Biochemist: The site on this glycosyltransferase family 1 protein, from an Alphaproteobacteria bacterium, mixes greasy side chains with arginines and an exposed strand edge. How does a minibinder cover the nonpolar surface while satisfying the polar groups?

The target sequence: MNEIWIAFSGKADIRLLRLLRPGFRHCFALMRVSGQRGGQWLFVDSMLHRLEVRGCDFPVDFDMPRHLRAQGYRVIRAPRLDPAPRFAGIRPFTCVEAMKRLIGLDARFVFTPWQLYRHLVSITRA

The starting binder: QKKYKVKLDNGTIYLDFLKDGRVKVRFVDNKGKEYEYFNIKTSSFDEDFIEALIIVLKYLFGSSSLKYIEKIQ

This is the structural model for those sequences.
């Protein structure tokens, strides 16, 4: 079973992102993925012009969510929902669209990192 | 250098791992329509990472099942 957290950042590489709520201008995923050697941590970071997938040197049992929170990120555990198999073309992915696809979230009116954060808080407290 | 074919329930992914750390990704859906991603960047090429990357792409492309992975080259 994969484990997914979503981290929210105030970093704005594009001037228009500065119009977004402070602290919620970008989001990326932290995933713990099973493998032959017990698994690994992955970062998945999507921008309009590129997708970055990175492994890291930390062991799989390292508390990466706590580590990111200590660095100032807002980090929330996300469920892996049953996929809503909506294949709606692949270009381009915003960071929020990528997160929605990674967790299987079909929320048509979630477009910004702040909206995604609020939505995730509401479904994890249900 | 490294090329993979990944069969999903909704199409086929072709991966080409480039020397500069980018991955060229081509997806061909079951109707034959092609989509290309040119700017995917990765940090690693080991087999565990490649498998994890394929899982990520499966999710991003909305696939419910992975059928097989074949190393082409």
């Amino acid at each position: 079973m994969n484990e997914i957290w979503i981290a929210f950042s105030g970093k704005a590489d594009i001037r228009l992102l500065r119009l977004l709520r402070p602290g919620f201008r970008h989001c990326f995923a932290l995933m713990r993925v099973s493998g032959q050697r017990g698994g690994q941590w992955l970062f998945v970071d999507s921008m309009l012009h590129r997708l970055e997938v990175r492994g890291c040197d930390f062991p799989v049992d390292f508390d990466m969510p706590r580590h990111l929170r200590a660095q100032g990120y807002r980090v929330i555990r996300a469920p892996r929902l049953d996929p809503a198999p909506r294949f709606a073309g692949i270009r381009p992915f915003t960071c929020v669209e990528a997160m929605k696809r990674l967790i299987g979230l079909d929320a048509r009116f979630v477009f910004t990192p702040w909206q995604l954060y609020r939505h995730l808080v509401s479904i994890t407290r249900a | 250098q490294k090329k993979y074919k990944v069969k999903l329930d909704n199409g086929t992914i072709y991966l080409d791992f480039l020397k500069d750390g980018r991955v060229k990704v081509r997806f061909v859906d079951n109707k034959g329509k092609e989509y290309e991603y040119f700017n995917i960047k990765t940090s690693s090429f080991d087999e565990d990472f490649i498998e994890a990357l394929i899982i990520v792409l499966k999710y991003l492309f909305g696939s419910s099942s992975l059928k097989y992975i074949e190393k082409i080259q």

Structural biologist: It brings a helix and a strand to the site, and we can compare each variant with the best design so far, the reference. Every structure and outcome here is predicted, with no binding measurements behind it.

Biochemist: The binder first gets phenylalanine in place of Tyr37, histidine in place of Phe49 and isoleucine in place of Val56. What do the originals touch?

Structural biologist: On the target, Tyr37 meets Phe93; Phe49 meets Leu42, Val53 and Arg54; Val56 meets Met31 and Val44. The step is predicted to be neutral. The pose shifts, Phe37 has no steady partner, His49 hydrogen-bonds to target Gln40, and Ile56 adds target Val53, so gains may offset losses.

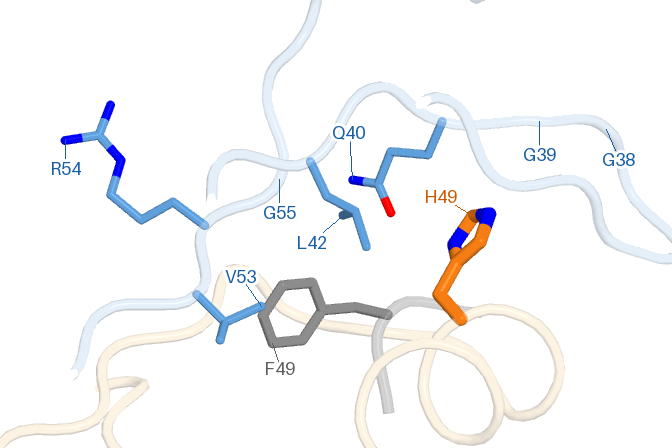
Histidine in place of Phe49 near target Gln40, Leu42 and Val53, with the old side chain gray, the new one orange and target residues blue. Dashes in these pictures mark polar contacts in a single prediction; a bond that most other predictions lack is treated as absent in the text.

Biochemist: What about valine in place of Leu60?

Structural biologist: That helix leucine lies against target Leu51, Phe93, Ala98 and Leu102, and its backbone hydrogen-bonds to target Arg101. The variant ranks level with the reference. Valine only grazes the patch, but a salt bridge appearing between binder Asp48 and target Arg37 may compensate.

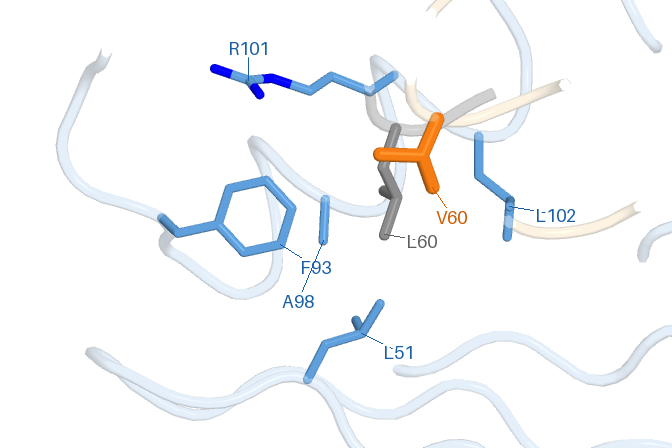
Valine in place of Leu60, with target Leu51, Phe93 and Leu102.

Biochemist: And histidine in place of Phe61, which just brushes target Phe87 and Ile90?

Structural biologist: It scores above the starting design and becomes the reference. Histidine lightly touches target Pro85, Ala88 and Gly89, which explains little. Binder Asn39 gains backbone pairing with target Leu51, so the benefit may be indirect.

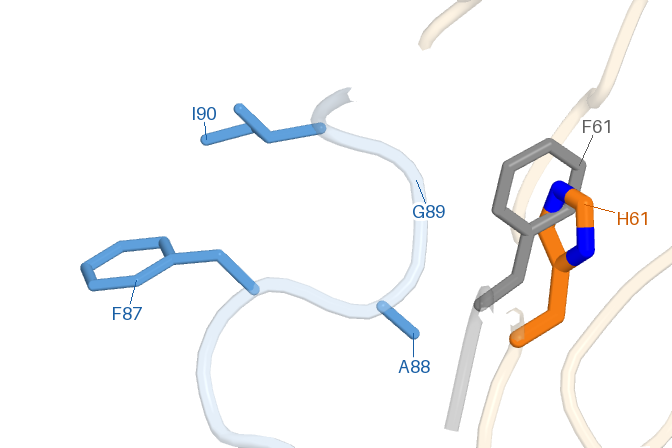
Histidine in place of Phe61, beside target Phe87, Ala88, Gly89 and Ile90.

Biochemist: Next come methionine in place of Tyr35, threonine in place of Ser43 and tryptophan in place of Leu60.

Structural biologist: In this reference, Tyr35 rests on target Gly89, Ser43 hydrogen-bonds to the target's Gly55 backbone, and Leu60 contacts target Leu102. The trio brings a predicted gain and is carried forward. Met35 and Thr43 touch little, while Trp60 spreads across target Leu51, Phe93, Ala98 and Arg101. Its broad ring plausibly suits that patch, but no change can take sole credit. Binder Glu36 also gains a salt bridge to target Arg101, and binder Glu51 reaches the target's Gly35 and Gln36.

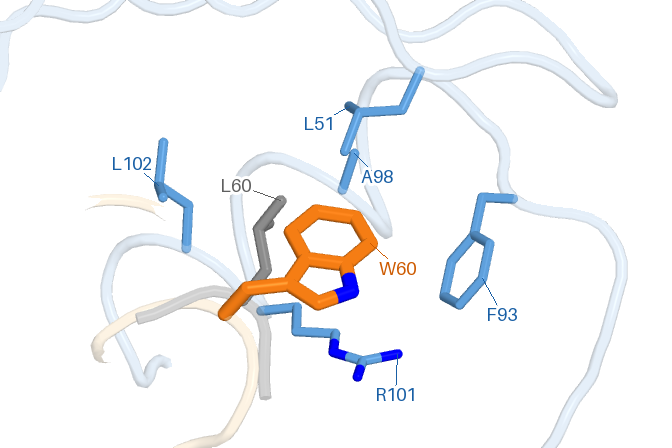
Tryptophan in place of Leu60, among target Leu51, Phe93, Ala98 and Arg101.

Biochemist: Suppose we put asparagine in place of Glu36, valine in place of Ile40 and valine in place of Ala52.

Structural biologist: Glu36 holds that salt bridge, Ile40 covers target Leu51 and Val53, and Ala52 faces target Val33 and Leu42. This ranks far lower. The pose shifts, Asn36 hardly reaches the arginine, Val40 keeps only Val53, and Val52 retains alanine's partners. Lost charge pairing and thinner packing could both contribute.

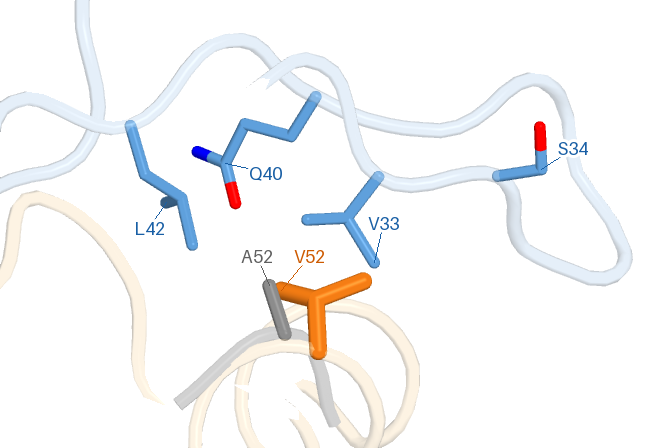
Valine in place of Ala52, facing target Val33 and Leu42.

Biochemist: How does valine in place of Thr42 fare?

Structural biologist: The threonine hydrogen-bonds to the backbone of target Val53. Replacing it is predicted to be neutral. Valine has no hydroxyl and makes only glancing contact, but binder Thr43 and Asp48 pick up hydrogen bonds to target Gly55 and Gln40, perhaps making up the difference.

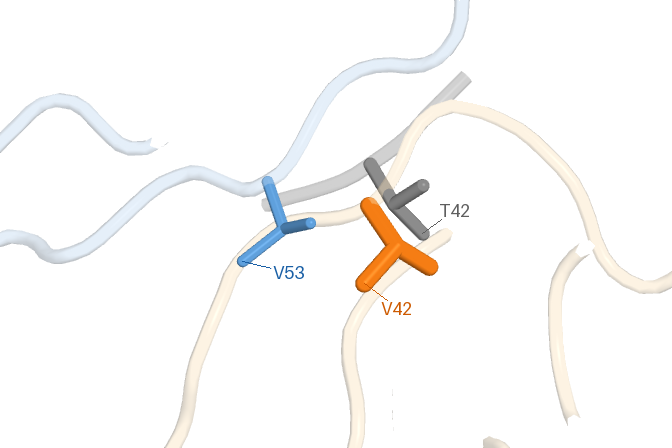
Valine in place of Thr42, next to target Val53.

Biochemist: Now tyrosine in place of Met35, serine in place of Thr43 and asparagine in place of Gly62.

Structural biologist: Met35 has no steady partner, Thr43 skims target Val53 and Arg54, and Gly62 skims target Arg80, Pro83 and Ala84. The combination scores below the reference. Yet Tyr35 finds target Phe87, Ser43 bonds to target Gly55, and Asn62 to target Arg80. Binder Trp60 trades target Phe93 for Pro92, which may cost more than these additions return.

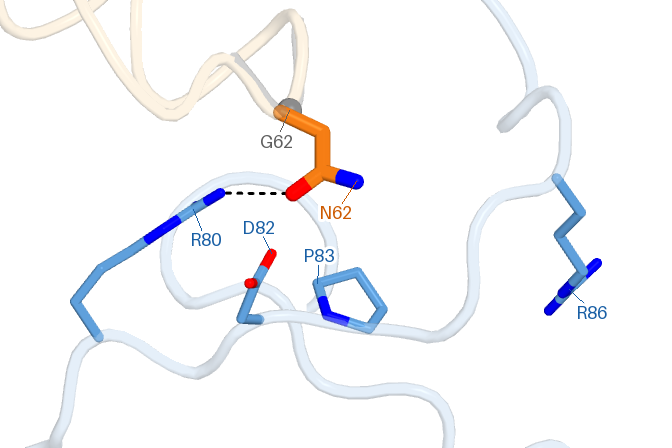
Asparagine in place of Gly62, near target Arg80 and Pro83.

Biochemist: Take arginine in place of Glu36, leucine in place of Glu51 and tyrosine in place of Trp60.

Structural biologist: Glu36 pairs with target Arg101, Glu51 hydrogen-bonds to the target's Gln36 backbone, and Trp60 covers the patch around target Phe93. The predicted loss is large. Tyr60 keeps tryptophan's packing partners, though not the backbone bond to Arg101, and the binder's Leu51 holds nothing steadily. Arg36 puts positive charge where an acid met an arginine, a likely part of the penalty.

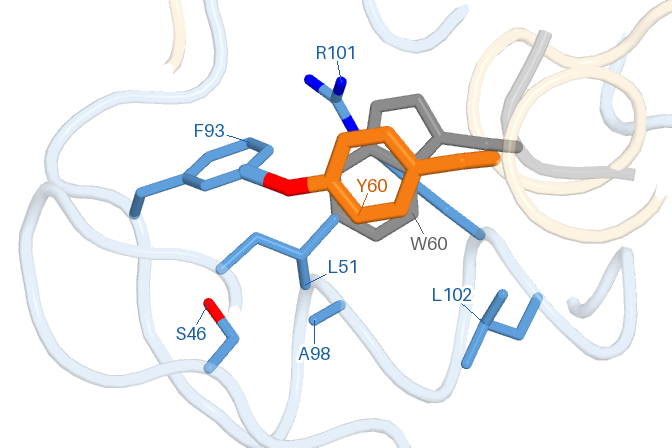
Tyrosine in place of Trp60, with target Leu51, Phe93, Ala98 and Arg101.

Biochemist: What of leucine in place of Glu51, asparagine in place of Ala52 and tyrosine in place of Ser64?

Structural biologist: Glu51 holds the target's Gly35 and Gln36, Ala52 sits on target Val33 and Leu42, and Ser64 has no lasting contact. Together the changes are predicted to destabilize the complex strongly. Leucine again loses the loop, and Tyr64 merely brushes target Asp82. Asn52 bonds to target Gln40 but presses a polar amide against nonpolar side chains, which may add to the cost.

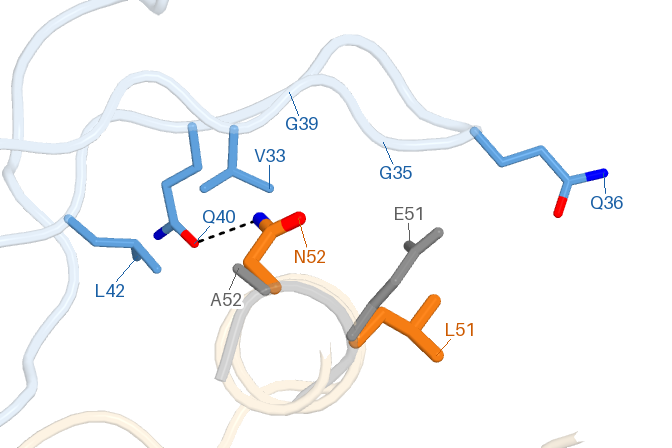
Asparagine in place of Ala52 and leucine in place of Glu51, near target Val33, Gly35, Gln36 and Leu42.

Biochemist: And glutamate in place of Tyr59, alone?

Structural biologist: This helix tyrosine hydrogen-bonds to target Asn2 and lies against target Ile4, Met31 and Arg80. The variant scores far below the reference. Glutamate forms a salt bridge with Arg80 but gives up the rest, suggesting that one charge pair cannot replace the ring's packing and the hydrogen bond.

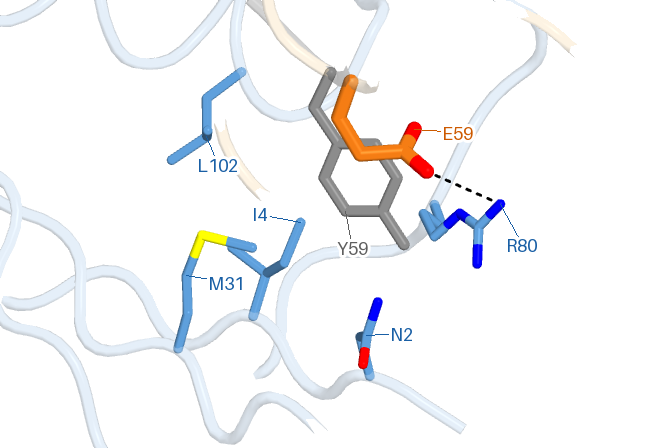
Glutamate in place of Tyr59, with target Asn2, Ile4, Met31 and Arg80.

Biochemist: Then glutamate in place of Tyr59 together with valine in place of Ile40 and alanine in place of Ser63?

Structural biologist: Besides the tyrosine's contacts, that involves Ile40 on target Leu51 and Val53, and Ser63 grazing target Arg80. It is predicted to be strongly deleterious. Glu59 again pairs with Arg80, Val40 loses Leu51, and Ala63 still only grazes. The glutamate could account for the drop, given its effect alone.

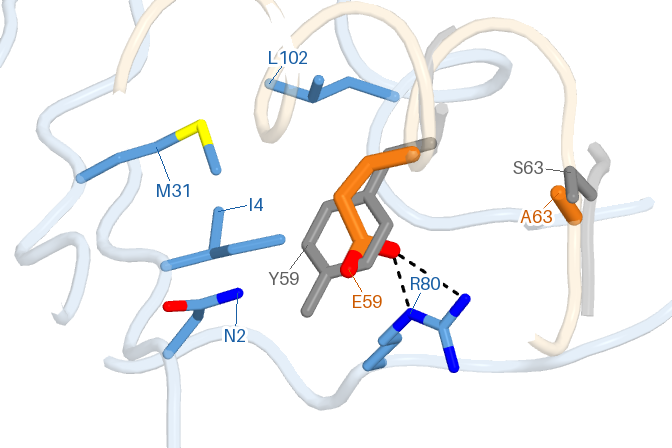
Glutamate in place of Tyr59 and alanine in place of Ser63, near target Asn2, Met31 and Arg80.

Biochemist: What about glutamine in place of Tyr59?

Structural biologist: The same contacts with target Asn2, Ile4, Met31 and Arg80 are at stake. It ranks lower, though less severely than glutamate. Glutamine leans on Arg80 and bonds to the target's Leu102 backbone. An uncharged amide may be easier to bury than an acid, but neither covers what the ring does.

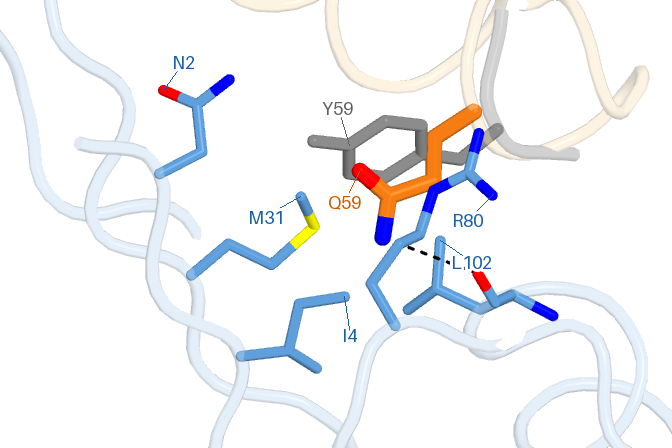
Glutamine in place of Tyr59, with target Met31, Arg80 and Leu102.

Biochemist: Consider glutamine in place of Glu36, alanine in place of Phe49 and alanine in place of Tyr59.

Structural biologist: Glu36 pairs with target Arg101, Phe49 spans target Leu42 and Val53 through Gly55, and Tyr59 sits by target Asn2 and Met31. A large predicted loss follows, and the binder shifts. Gln36 has no steady partner, Ala49 hardly touches anything, and Ala59 meets target Arg101. Removing two rings and a salt bridge probably leaves too little to hold the pose.

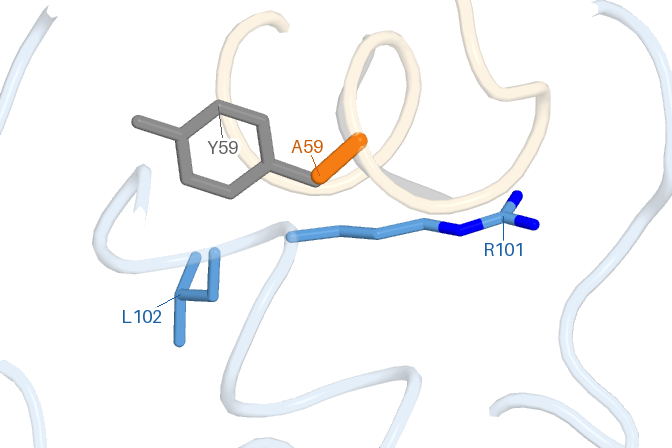
Alanine in place of Tyr59 near target Arg101 and Leu102, with the old binder laid onto the new pose.

Biochemist: How about arginine in place of Tyr37, leucine in place of Ala52 and methionine in place of Leu53?

Structural biologist: Tyr37 has no steady contact in this reference, Ala52 meets target Val33 and Leu42, and Leu53 meets target Val53. The variant scores about the same. The binder's Arg37 stays unengaged, Met53 keeps Val53, and Leu52 reaches target Val33, Ser34 and Gln40. Position 52 apparently has room for some bulk.

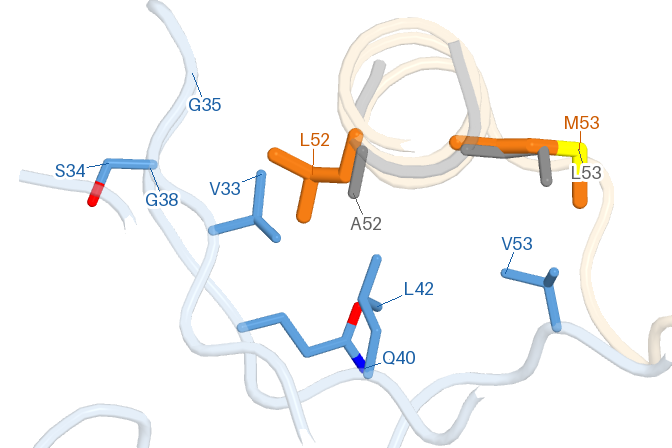
Leucine in place of Ala52 and methionine in place of Leu53, with target Val33, Ser34, Gln40 and Val53.

Biochemist: Now glutamate in place of Asn10, leucine in place of Lys41 and arginine in place of Trp60.

Structural biologist: Asn10 brushes target Arg86, and Trp60 covers its nonpolar patch. Lys41 pairs through its backbone with target Leu51 and Val53, its side chain lying by target Arg50 and Glu52. This ranks far lower, and the binder cannot be placed reliably, so new contacts are unknown. An arginine on greasy surface beside target Arg101 is one plausible cause.

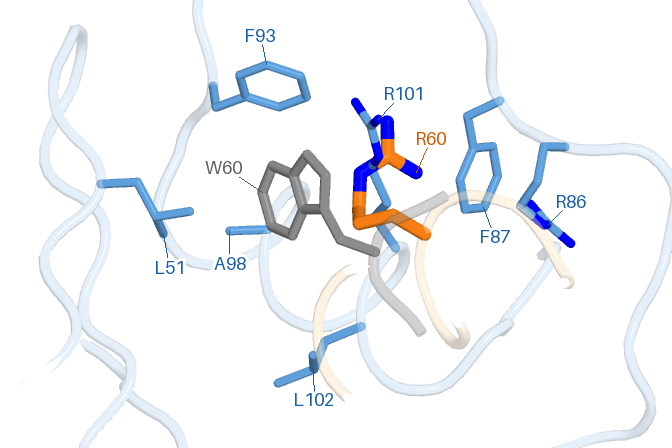
Arginine in place of Trp60 near target Leu51, Phe93 and Arg101, with the variant laid onto the earlier design's pose.

Biochemist: And glutamine in place of Lys41, isoleucine in place of Thr42 and serine in place of Thr43?

Structural biologist: Lys41 pairs with the target strand, its charge close to target Arg50; Thr42 bonds to target Val53; Thr43 skims target Arg54. There is no predicted gain or loss. Gln41 keeps the pairing without the like charge, Ile42 drops its hydrogen bond, and Ser43 gains one to target Gly55. Backbone pairing seems to matter more here than side-chain identity.

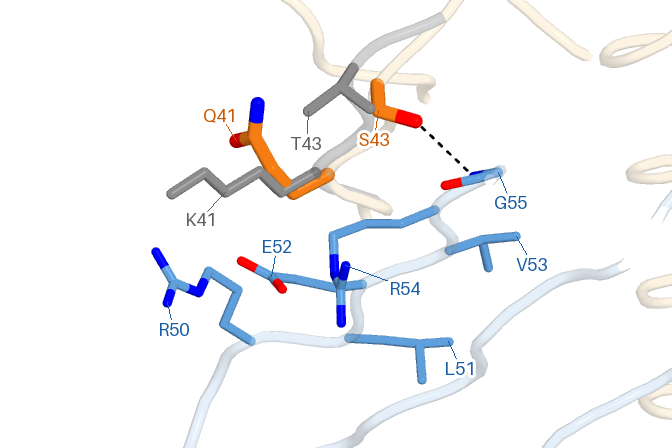
Glutamine in place of Lys41 and serine in place of Thr43, along target Arg50 to Gly55.

Biochemist: What happens with asparagine in place of Phe38, a strand residue that only grazes target Leu51?

Structural biologist: It is predicted to be deleterious. Asn38 has no steady partner, and although binder Asn39 regains backbone pairing, binder Glu36 loses its salt bridge to target Arg101. The ring may help position the strand.

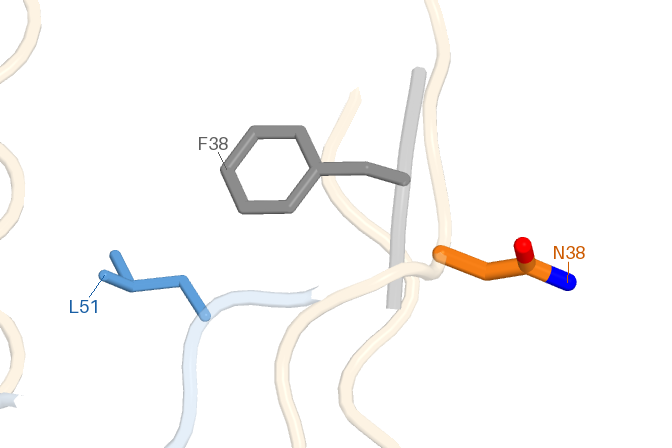
Asparagine in place of Phe38, beside target Leu51.

Biochemist: Then aspartate in place of Glu36, phenylalanine in place of Trp60 and alanine in place of Ser63.

Structural biologist: The originals pair with target Arg101, cover the Phe93 patch and graze target Arg80, respectively. The variant scores below the reference. Asp36 keeps the salt bridge and Ala63 has no lasting contact. Phe60 misses Phe93, and binder Glu51 lets go of the target loop, either of which could contribute.

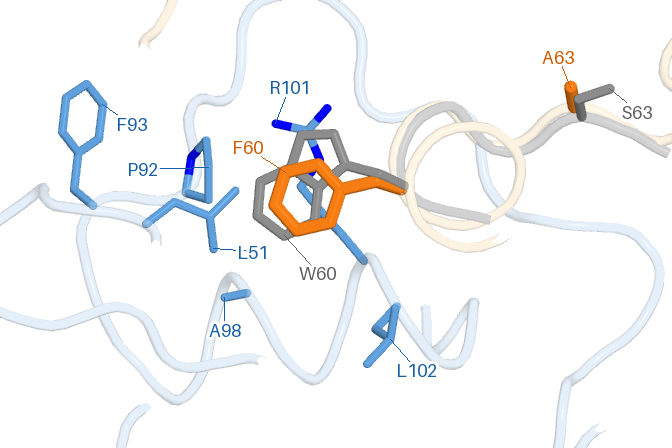
Phenylalanine in place of Trp60 and alanine in place of Ser63, with target Leu51, Phe93, Ala98 and Arg101.

Biochemist: What about valine in place of Thr42, aspartate in place of Phe45 and glycine in place of Ala52?

Structural biologist: Thr42 bonds to target Val53, Phe45 has no steady partner, and Ala52 rests on target Val33 and Leu42. This step is predicted to stabilize the complex and becomes the reference. Val42 and Gly52 touch only lightly, and Asp45 holds nothing. Binder Thr43 and Asp48 gain hydrogen bonds, but they also do with Val42 alone, which is neutral, so the contacts leave the gain unexplained.

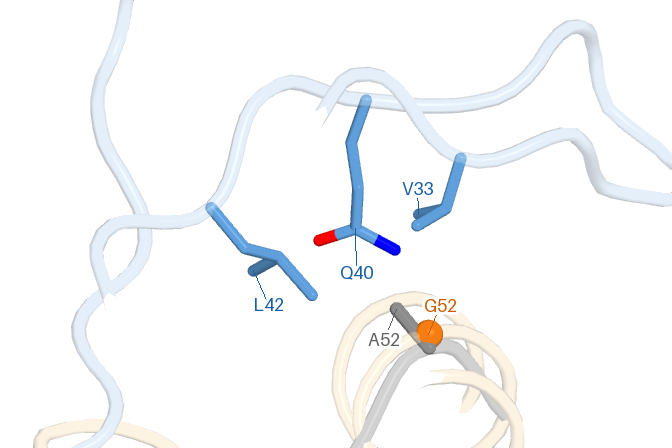
Glycine in place of Ala52, facing target Val33, Gln40 and Leu42.

Biochemist: Which design comes out best overall?

Structural biologist: That one, which ranks far higher than the start and has a confidently predicted interface. It carries Met35, Val42, Thr43, Asp45, Gly52, Trp60 and His61.

Its sequence: QKKYKVKLDNGTIYLDFLKDGRVKVRFVDNKGKEMEYFNIKVTSDDEDFIEGLIIVLKYWHGSSSLKYIEKIQ

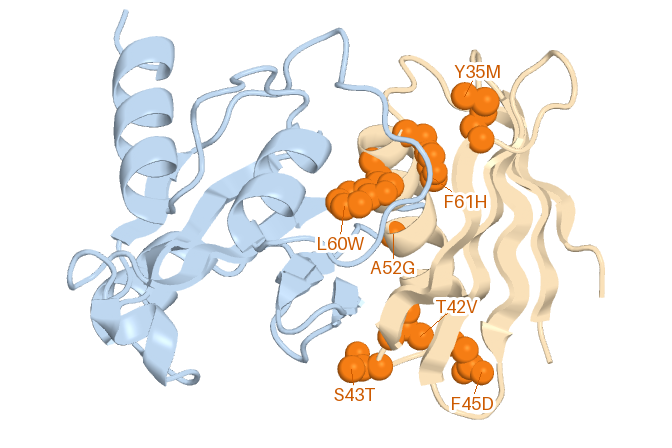
The whole final complex, with the target pale blue, the binder pale orange and side chains that differ from the start as orange spheres.

Biochemist: So what does this target want from a binder?

Structural biologist: The predictions favor aromatic anchors on the helix. The clearest is Tyr59, against target Asn2, Ile4, Met31 and Arg80. Trp60 covers target Leu51, Phe93, Ala98 and Arg101, though its benefit is never isolated. Nonpolar Ile40, Phe49, Leu53, Ile55 and Val56 on the binder complete the packing, with some latitude at 49, 53 and 56.

Around that core, they favor backbone pairing from binder position 41 to target Leu51 and Val53, an acid at 36 facing target Arg101, and glutamate at 51 for the target's Gln36 backbone. They also favor histidine at 61 and keeping Phe38, despite their scant contacts. Trading the ring at 59 for a polar side chain is the main thing to avoid. Arginine at 36 or 60 and leucine at 51 also look risky, though those appear only alongside other changes.